# A minibinder at the sheet face of ThiS

The starting design is an 84-residue minibinder that lays its β-sheet against the strands and neighbouring loops of ThiS, a thiamine biosynthesis protein from Gammaproteobacteria.

Target sequence: MNTKAAITTYFINGQAITIVSLTPNISIALLHYLTPEQQKQSFAVALNGDFVGKADYQKTIINQGDSIDILFPIQGG

Starting binder sequence: SKPKLYNFLANIMPKSKDVEAIVVKDKGGRILAVLERDPKTGKYEIEFKRPEEIKEGKKVIATYYYVDGTKRDVDETVELRPPQ

Folding the sequences together gives this model.
Amino acid sequence: MNTKAAITTYFINGQAITIVSLTPNISIALLHYLTPEQQKQSFAVALNGDFVGKADYQKTIINQGDSIDILFPIQGG
Amino acid sequence: SKPKLYNFLANIMPKSKDVEAIVVKDKGGRILAVLERDPKTGKYEIEFKRPEEIKEGKKVIATYYYVDGTKRDVDETVELRPPQ
């Protein structure tokens, strides 16, 4: 059997994430990283320092070594 | 405080409808904030990562992302005081 799962390691806010068997995109990364409560918040995403708009999440492929920043609104005080 | 941070960020928000977002970085490339324009309302939502680092006089780079897919870097200095 010559089929092997793809292994991708990328980073969200400095935390290493390893994915096996699937090509990750920004939508997949957000689903796995964010809690349900965080998914309800307003947030912004950057990939390797570049803004990624919500319309682009599904089509934005994450490559080995990529760094994702997720930003949230300031909570009071 | 929050109002002073929003005063600075309001000064870098363009009125133009062709801007999709603005990413504010320090000189080392670390992201400090993202301003995202809602195309339906024209209002910006502001998200922060390192708000404590946005201090008076800090040199930052604002990258403007346009709806046509182009981008432009602008050097900025943080000014938290209200305009005269």
């Amino acid at each position: 059997m010559n089929t092997k799962a793809a292994i991708t390691t990328y980073f969200i806010n400095g935390q290493a994430i390893t994915i096996v068997s699937l090509t990750p995109n920004i939508s997949i990364a957000l689903l796995h990283y964010l809690t349900p409560e965080q998914q309800k918040q307003s947030f912004a995403v950057a990939l390797n320092g570049d803004f990624v708009g919500k319309a682009d999440y599904q089509k934005t492929i994450i490559n080995q070594g990529d760094s994702i920043d997720i930003l949230f609104p300031i909570q009071g005080g | 405080s929050k109002p002073k941070l929003y005063n600075f960020l309001a000064n870098i928000m363009p009125k133009s409808k062709d801007v999709e977002a603005i990413v504010v970085k320090d000189k080392g490339g670390r992201i400090l904030a993202v301003l995202e324009r809602d195309p339906k309302t024209g209002k910006y939502e502001i998200e922060f990562k390192r708000p404590e680092e946005i201090k008076e006089g800090k040199k930052v780079i604002a990258t403007y992302y346009y709806v046509d897919g182009t981008k432009r870097d602008v050097d900025e200095t943080v000014e938290l005081r209200p305009p005269q």

Every structure and outcome here is computed, and no affinity is measured.

Binder residues E20, A21, V23, V34, E36 and Y65 gather around target F51. On the binder's third strand, E47 lies across target F43, A44, L71, F72 and P73, while F48 pairs its backbone with that of target F72. Binder K49 and K71 form salt bridges with target D69 and D50, respectively. Each trial modifies the parent sequence, meaning the best design so far.

## Around target F51 and I74

Trial 1 substitutes V to M at position 34, on strand 2. The resulting complex is predicted to be far tighter than the starting one. Valine touches target A44, F51 and L71, and methionine keeps these while also reaching A46. Its longer, flexible side chain probably fills this hydrophobic patch more completely. M34 joins the parent sequence.

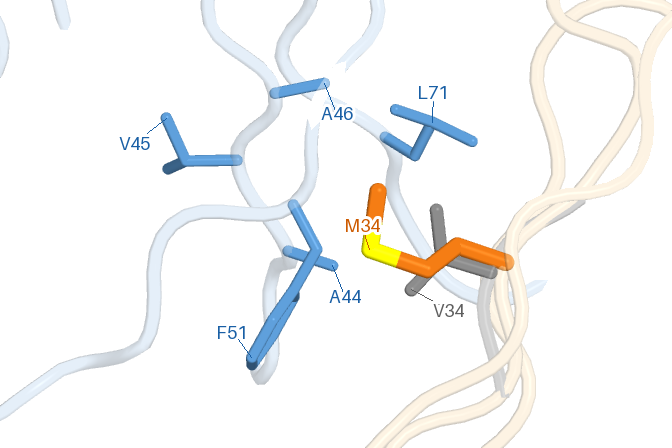
V to M at position 34, with the old side chain gray, the new one orange, and target A44, A46, F51 and L71 blue. Each close-up shows one of several predicted models, with close polar atoms joined by dashes; the text follows the consensus of the predictions, so the two can differ.

Trial 2 pairs V to E at position 23 with F to I at position 48. Once both are made, the binder is expected to grip far more loosely than the parent sequence. The model cannot place this variant reliably. Strand 1's V23 normally rests on target F51, where a charge may be costly, and F48 lies against target I74. Either substitution could be responsible, and neither is kept.

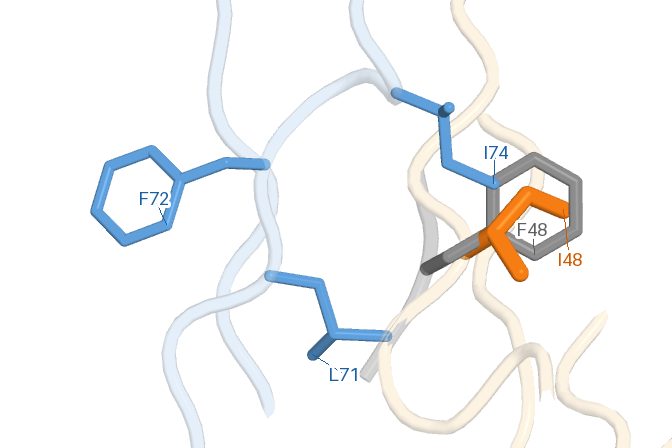
F to I at position 48, overlaid on the parent's pose, with target L71, F72 and I74.

Trial 3 makes K to L at position 2, in helix 1. What this does, in the prediction, is leave binding about as it was. Lysine only grazes target I74 in the parent sequence, whereas leucine settles against it. That hydrophobic contact seems to add little, and the parent sequence stays.

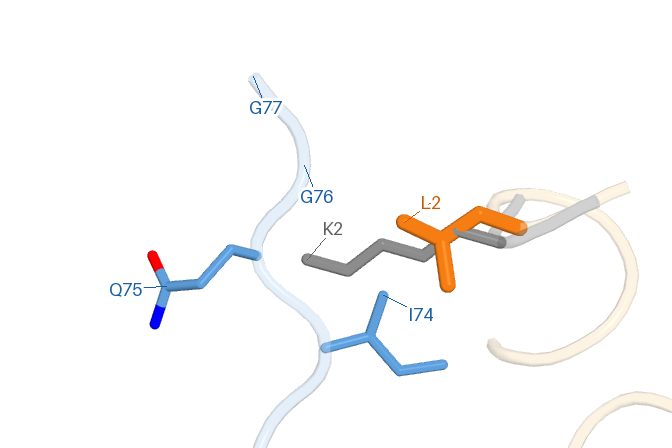
K to L at position 2, near target I74, Q75, G76 and G77.

## Binder strand 1 and the loop at position 49

Trial 4 combines A to L at position 21 with K to M at position 49. The pair probably leaves the binder much less tightly bound, according to the model, and is dropped. No dependable pose emerges. In the parent sequence, A21 sits against target F51, while K49 hydrogen-bonds to target N13 and pairs with the charge of D69. Leucine may crowd the ring, and methionine cannot replace lysine's polar interactions, but the effects are not separated.

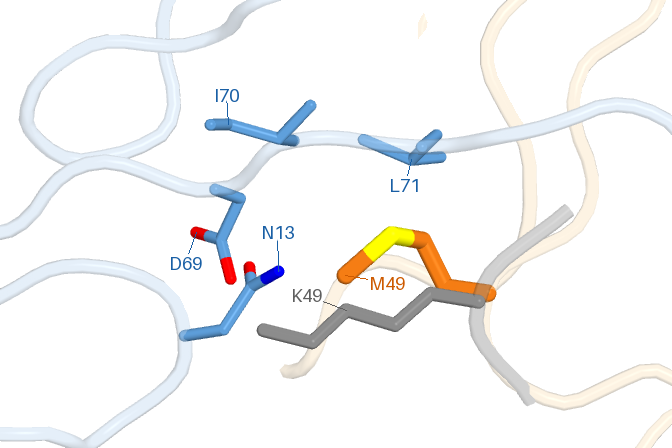
K to M at position 49, overlaid on the parent's pose, with target N13, D69 and L71.

Trial 5 makes A to W at position 21 and F to M at position 48. Modelled with the target, the variant is seemingly a far weaker binder and is set aside. Its placement is uncertain. Tryptophan may not fit where alanine meets target F51, although losing the binder's aromatic ring beside target I74 could also matter.

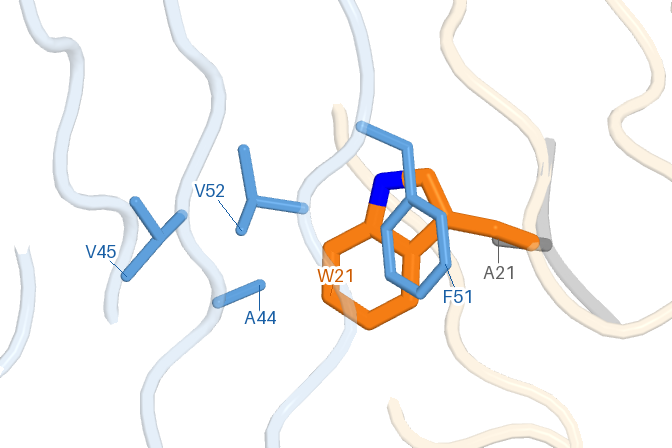
A to W at position 21, overlaid on the parent's pose, with target A44, V45, F51 and V52.

Trial 6 makes A to V at position 21 alone. The predicted outcome is a strongly destabilized complex, with no convincing pose. Even this modest enlargement is enough, which suggests that strand 1 approaches target F51 too closely for a branched side chain. A21 stays.

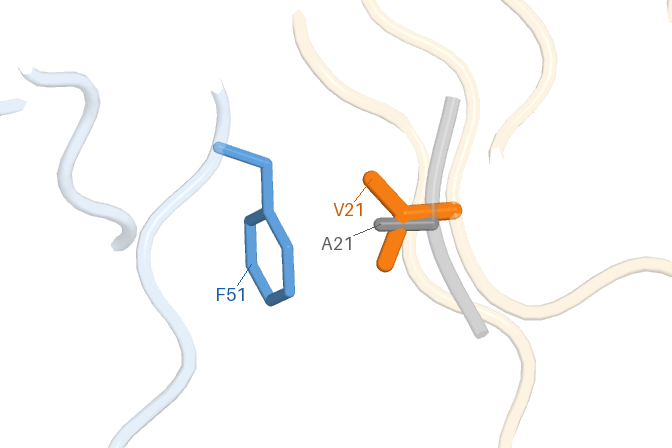
A to V at position 21, beside target F51.

Trial 7 substitutes K to W at position 49. The complex is computed to hold together far less tightly than that of the parent sequence, and its geometry is unresolved. Lysine seems well suited here because its aliphatic stem lies on target L71 while its amine reaches N13 and D69. Tryptophan removes the charge and adds bulk. K49 is retained.

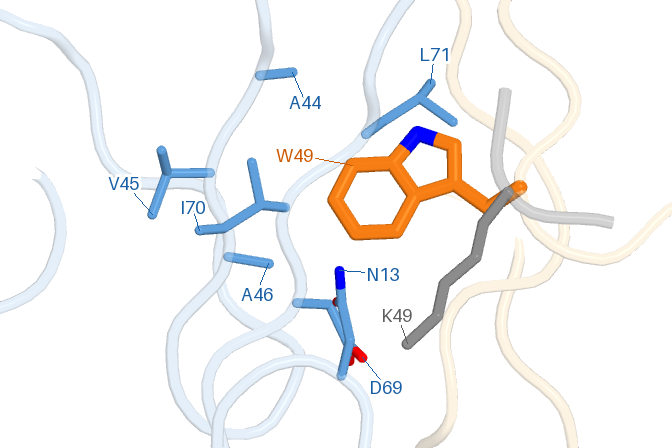
K to W at position 49, with target N13, A46, D69 and L71.

Trial 8 makes I to V at position 22, M to I at position 34 and K to P at position 49. With these in place, the predicted grip is much looser, and none is carried forward. There is no trustworthy pose to inspect. Strand 1's I22 has no stable target contact to lose, but isoleucine at 34 may fall short of target A46, and proline both removes the salt bridge to target D69 and constrains the loop. Their individual shares are unknown.

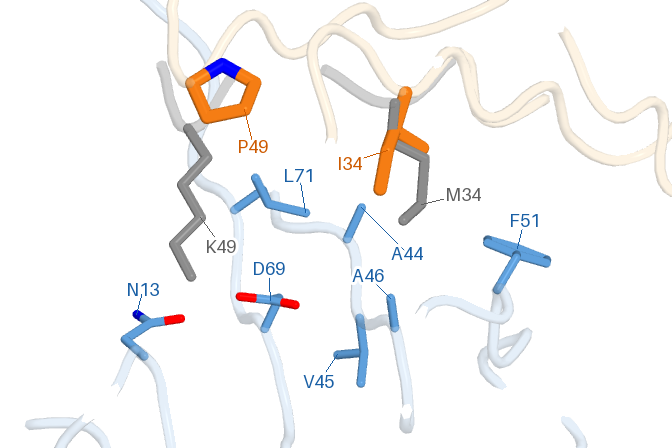
M to I at position 34 and K to P at position 49, with target N13, A44, A46, F51, D69 and L71.

## Binder strand 3 and the interface rim

Trial 9 combines K to L at position 2 with E to L at position 47. What the pair does is boost predicted binding. L2 again meets target I74. L47 gives up glutamate's hydrogen bond to target S42 but lies against S42, F43, A44, L71, F72 and P73, while binder M34 loses touch with target A46. Since L2 alone changes little, the gain likely comes from replacing a charge with a hydrocarbon on this largely nonpolar surface. Both substitutions enter the parent sequence.

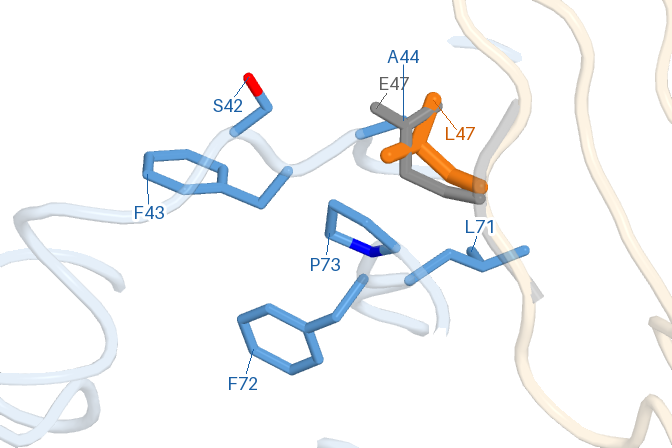
E to L at position 47, with target S42, F43, A44, L71, F72 and P73.

Trial 10 makes V to I at position 23. This probably leaves the binder holding about as tightly, by the model's estimate. Isoleucine keeps valine's contact with target F51 and extends to D50, without evident benefit. The parent sequence is unchanged.

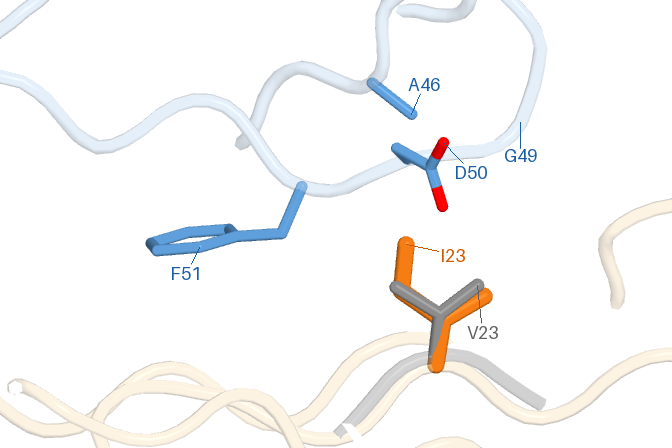
V to I at position 23, with target G49, D50 and F51.

Trial 11 makes V to I at position 23 together with K to E at position 27. The modelled variant is seemingly no different as a binder and is not adopted. I23 again touches target D50 and F51, and loop position 27 makes no lasting target contact with either charge.

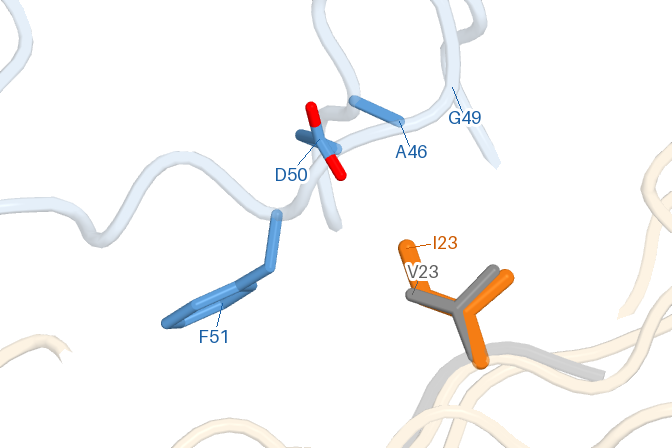
V to I at position 23, beside target A46, G49, D50 and F51.

Trial 12 isolates K to E at position 27. The computed outcome is a complex of essentially unchanged stability, so K27 stays. Neither side chain steadily engages the target. Elsewhere, binder Y65 loses its hydrogen bond to the backbone of target G49, apparently at little cost.

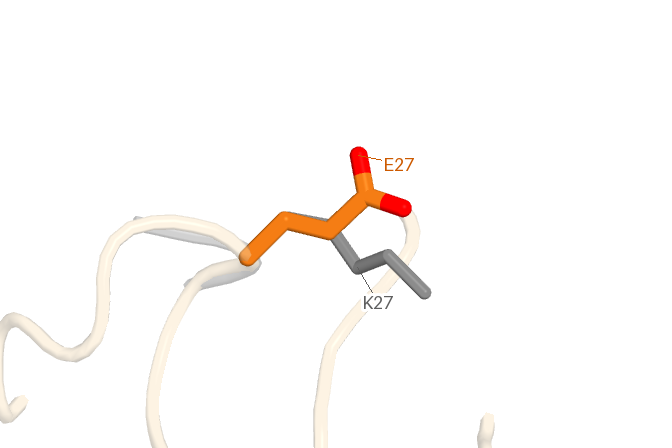
K to E at position 27, with no target residue near enough to draw.

Trial 13 makes I to T at position 31, in a loop, and A to Y at position 33, on strand 2. The complex is predicted to be about as tight as that of the parent sequence. Threonine exchanges isoleucine's packing against target G49, D69 and L71 for a hydrogen bond to D69, perhaps an even trade. Tyrosine, like alanine, only brushes target L71. Neither is kept.

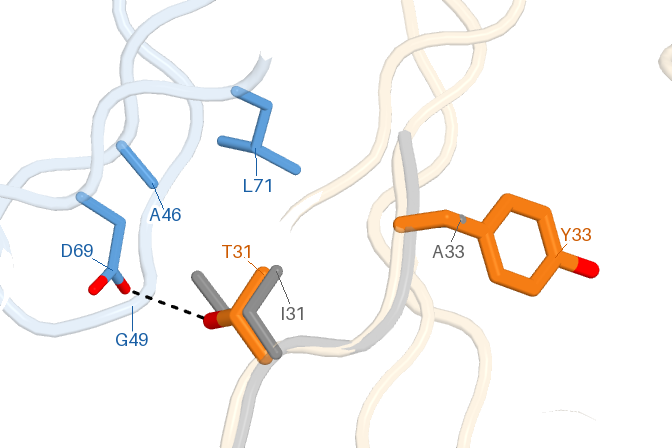
I to T at position 31 and A to Y at position 33, with target A46, G49, D69 and L71.

## The hydrophobic centre and its flanks

Trial 14 substitutes M to Y at position 34. Once this is made, the binder is expected to grip far more loosely, and the model finds no reliable arrangement. The patch formed by target A44, F51 and L71 accepts valine and prefers methionine, so a rigid ring with a polar tip is plausibly too much for it. M34 stays.

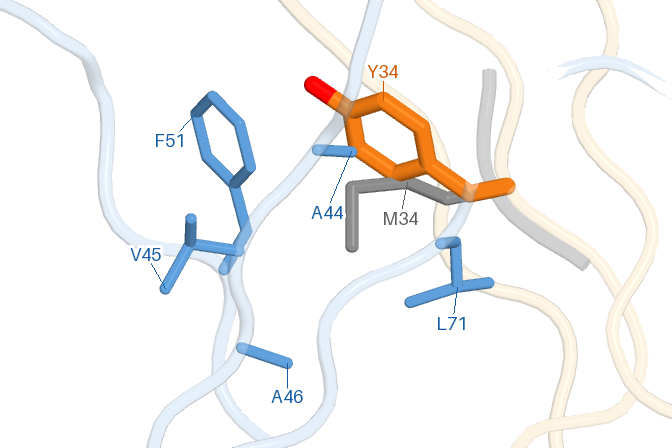
M to Y at position 34, with target A44, A46, F51 and L71.

Trial 15 pairs A to M at position 21 with K to I at position 49. What they do is sharply reduce predicted binding, and both are dropped. The pose is uncertain, but the result fits the single substitutions at these sites: methionine may crowd target F51, and isoleucine cannot form lysine's salt bridge with target D69.

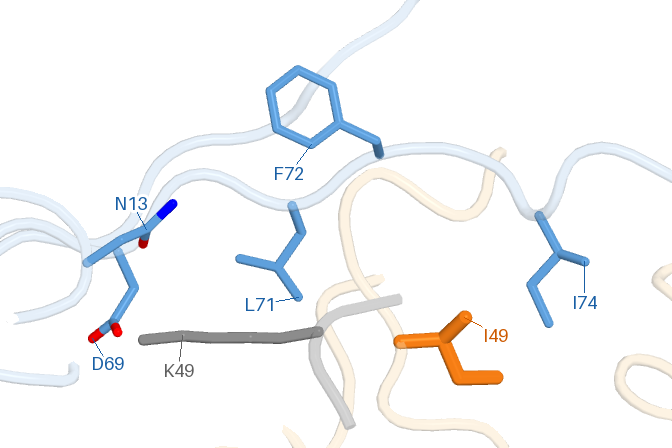
K to I at position 49, overlaid on the parent's pose, with target N13, D69 and L71.

Trial 16 makes E to I at position 45, L to I at position 47 and K to M at position 71. Together they probably leave the binder far less tightly attached, as computed, and the parent sequence stands. No clear pose results. The substitutions remove the groups through which strand 3's E45 hydrogen-bonds to target S42 and strand 5's K71 pairs with target D50. They also reshape the side chain lying over target F43 and L71. Any of these could contribute.

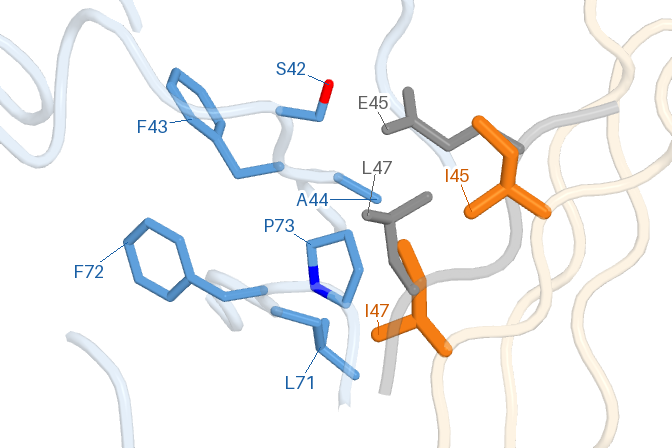
L to I at position 47 and E to I at position 45, with target S42, F43, A44 and L71.

Trial 17 makes I to L at position 12, V to I at position 23 and L to F at position 47. Modelled in complex, the variant is seemingly a stronger binder and becomes the parent sequence. F47 meets the same target residues as leucine, and its ring may cover them more fully. I23 adds target D50, though alone it is neutral, and binder I31 loses contact with target G49. Position 12, in helix 1, has no persistent target contact before or after. F47 is the likeliest contributor, but it is not isolated.

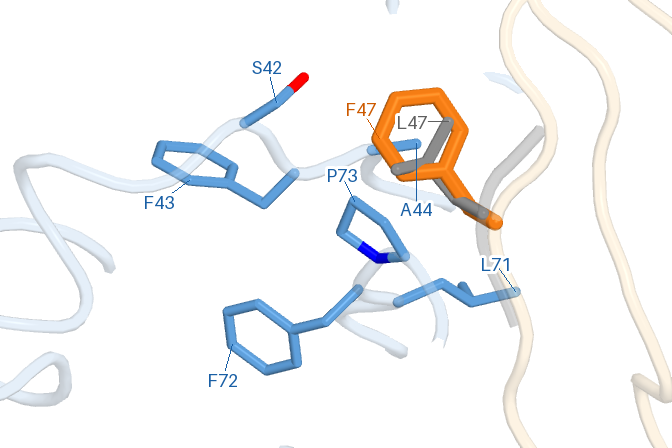
L to F at position 47, with target S42, F43, A44, L71, F72 and P73.

Trial 18 combines A to Y at position 21 with F to E at position 47. The predicted outcome is a greatly destabilized complex with no settled pose, and neither is kept. Glutamate returns a charge to the nonpolar surface around target F43 and L71. The starting design docks with E47, however, so crowding of target F51 by tyrosine probably contributes heavily.

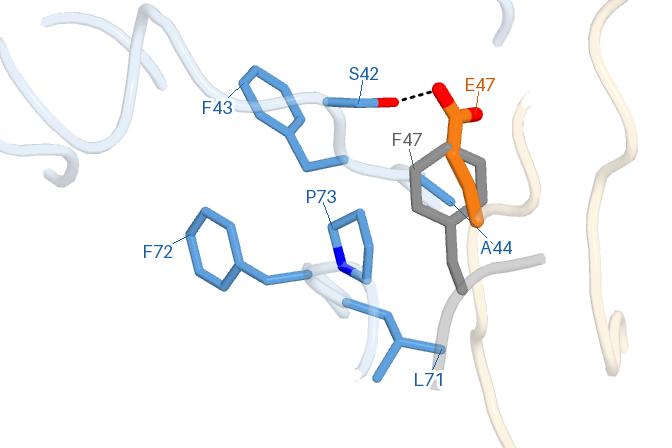
F to E at position 47, with target S42, F43, A44, L71, F72 and P73.

Trial 19 makes K to N at position 25, on strand 1. The complex is predicted to be about as tight as that of the parent sequence, which keeps K25. Lysine touches target G49 and hydrogen-bonds to its backbone, while asparagine makes no consistent contact, so this interaction appears dispensable.

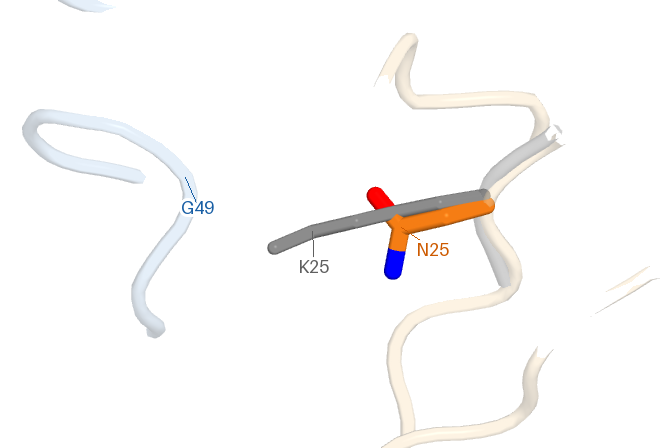
K to N at position 25, with target G49.

## The whole interface

The best design is the trial 17 variant, which differs from the start by L2, L12, I23, M34 and F47. It is predicted to bind far better than the start, and its interface is modelled with confidence.

Final binder sequence: SLPKLYNFLANLMPKSKDVEAIIVKDKGGRILAMLERDPKTGKYEIFFKRPEEIKEGKKVIATYYYVDGTKRDVDETVELRPPQ

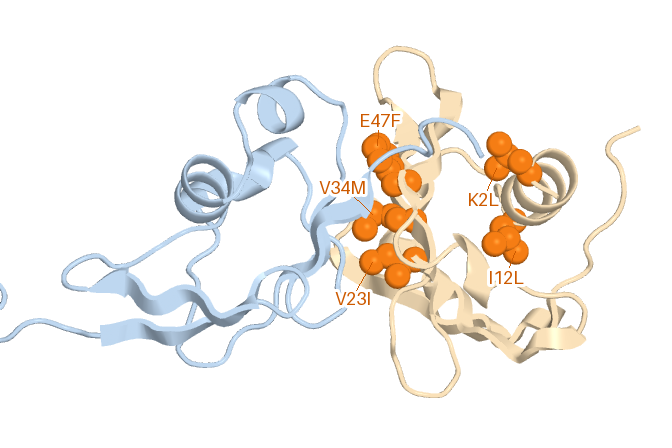
The whole final complex, with the target pale blue, the binder pale orange and the side chains that differ from the start as orange spheres.

Against ThiS, the predictions favor a closely fitted hydrophobic centre. Binder position 34 does best with flexible methionine over target A44, F51 and L71. Position 47 favors leucine or, in the best design, phenylalanine across target F43, L71, F72 and P73. Position 21 is best left as alanine against target F51, and position 49 as lysine beside target N13 and D69.

The best design also keeps F48 paired with the target backbone, E45 at target S42 and K71 at target D50, although none of these is varied alone. Binder positions 2, 25, 27, 31 and 33 tolerate the substitutions tried, and position 23 accepts valine or isoleucine. The predictions argue against enlarging A21, replacing K49 or putting tyrosine at 34 and, less directly, against a negative charge at 47 or perhaps 23.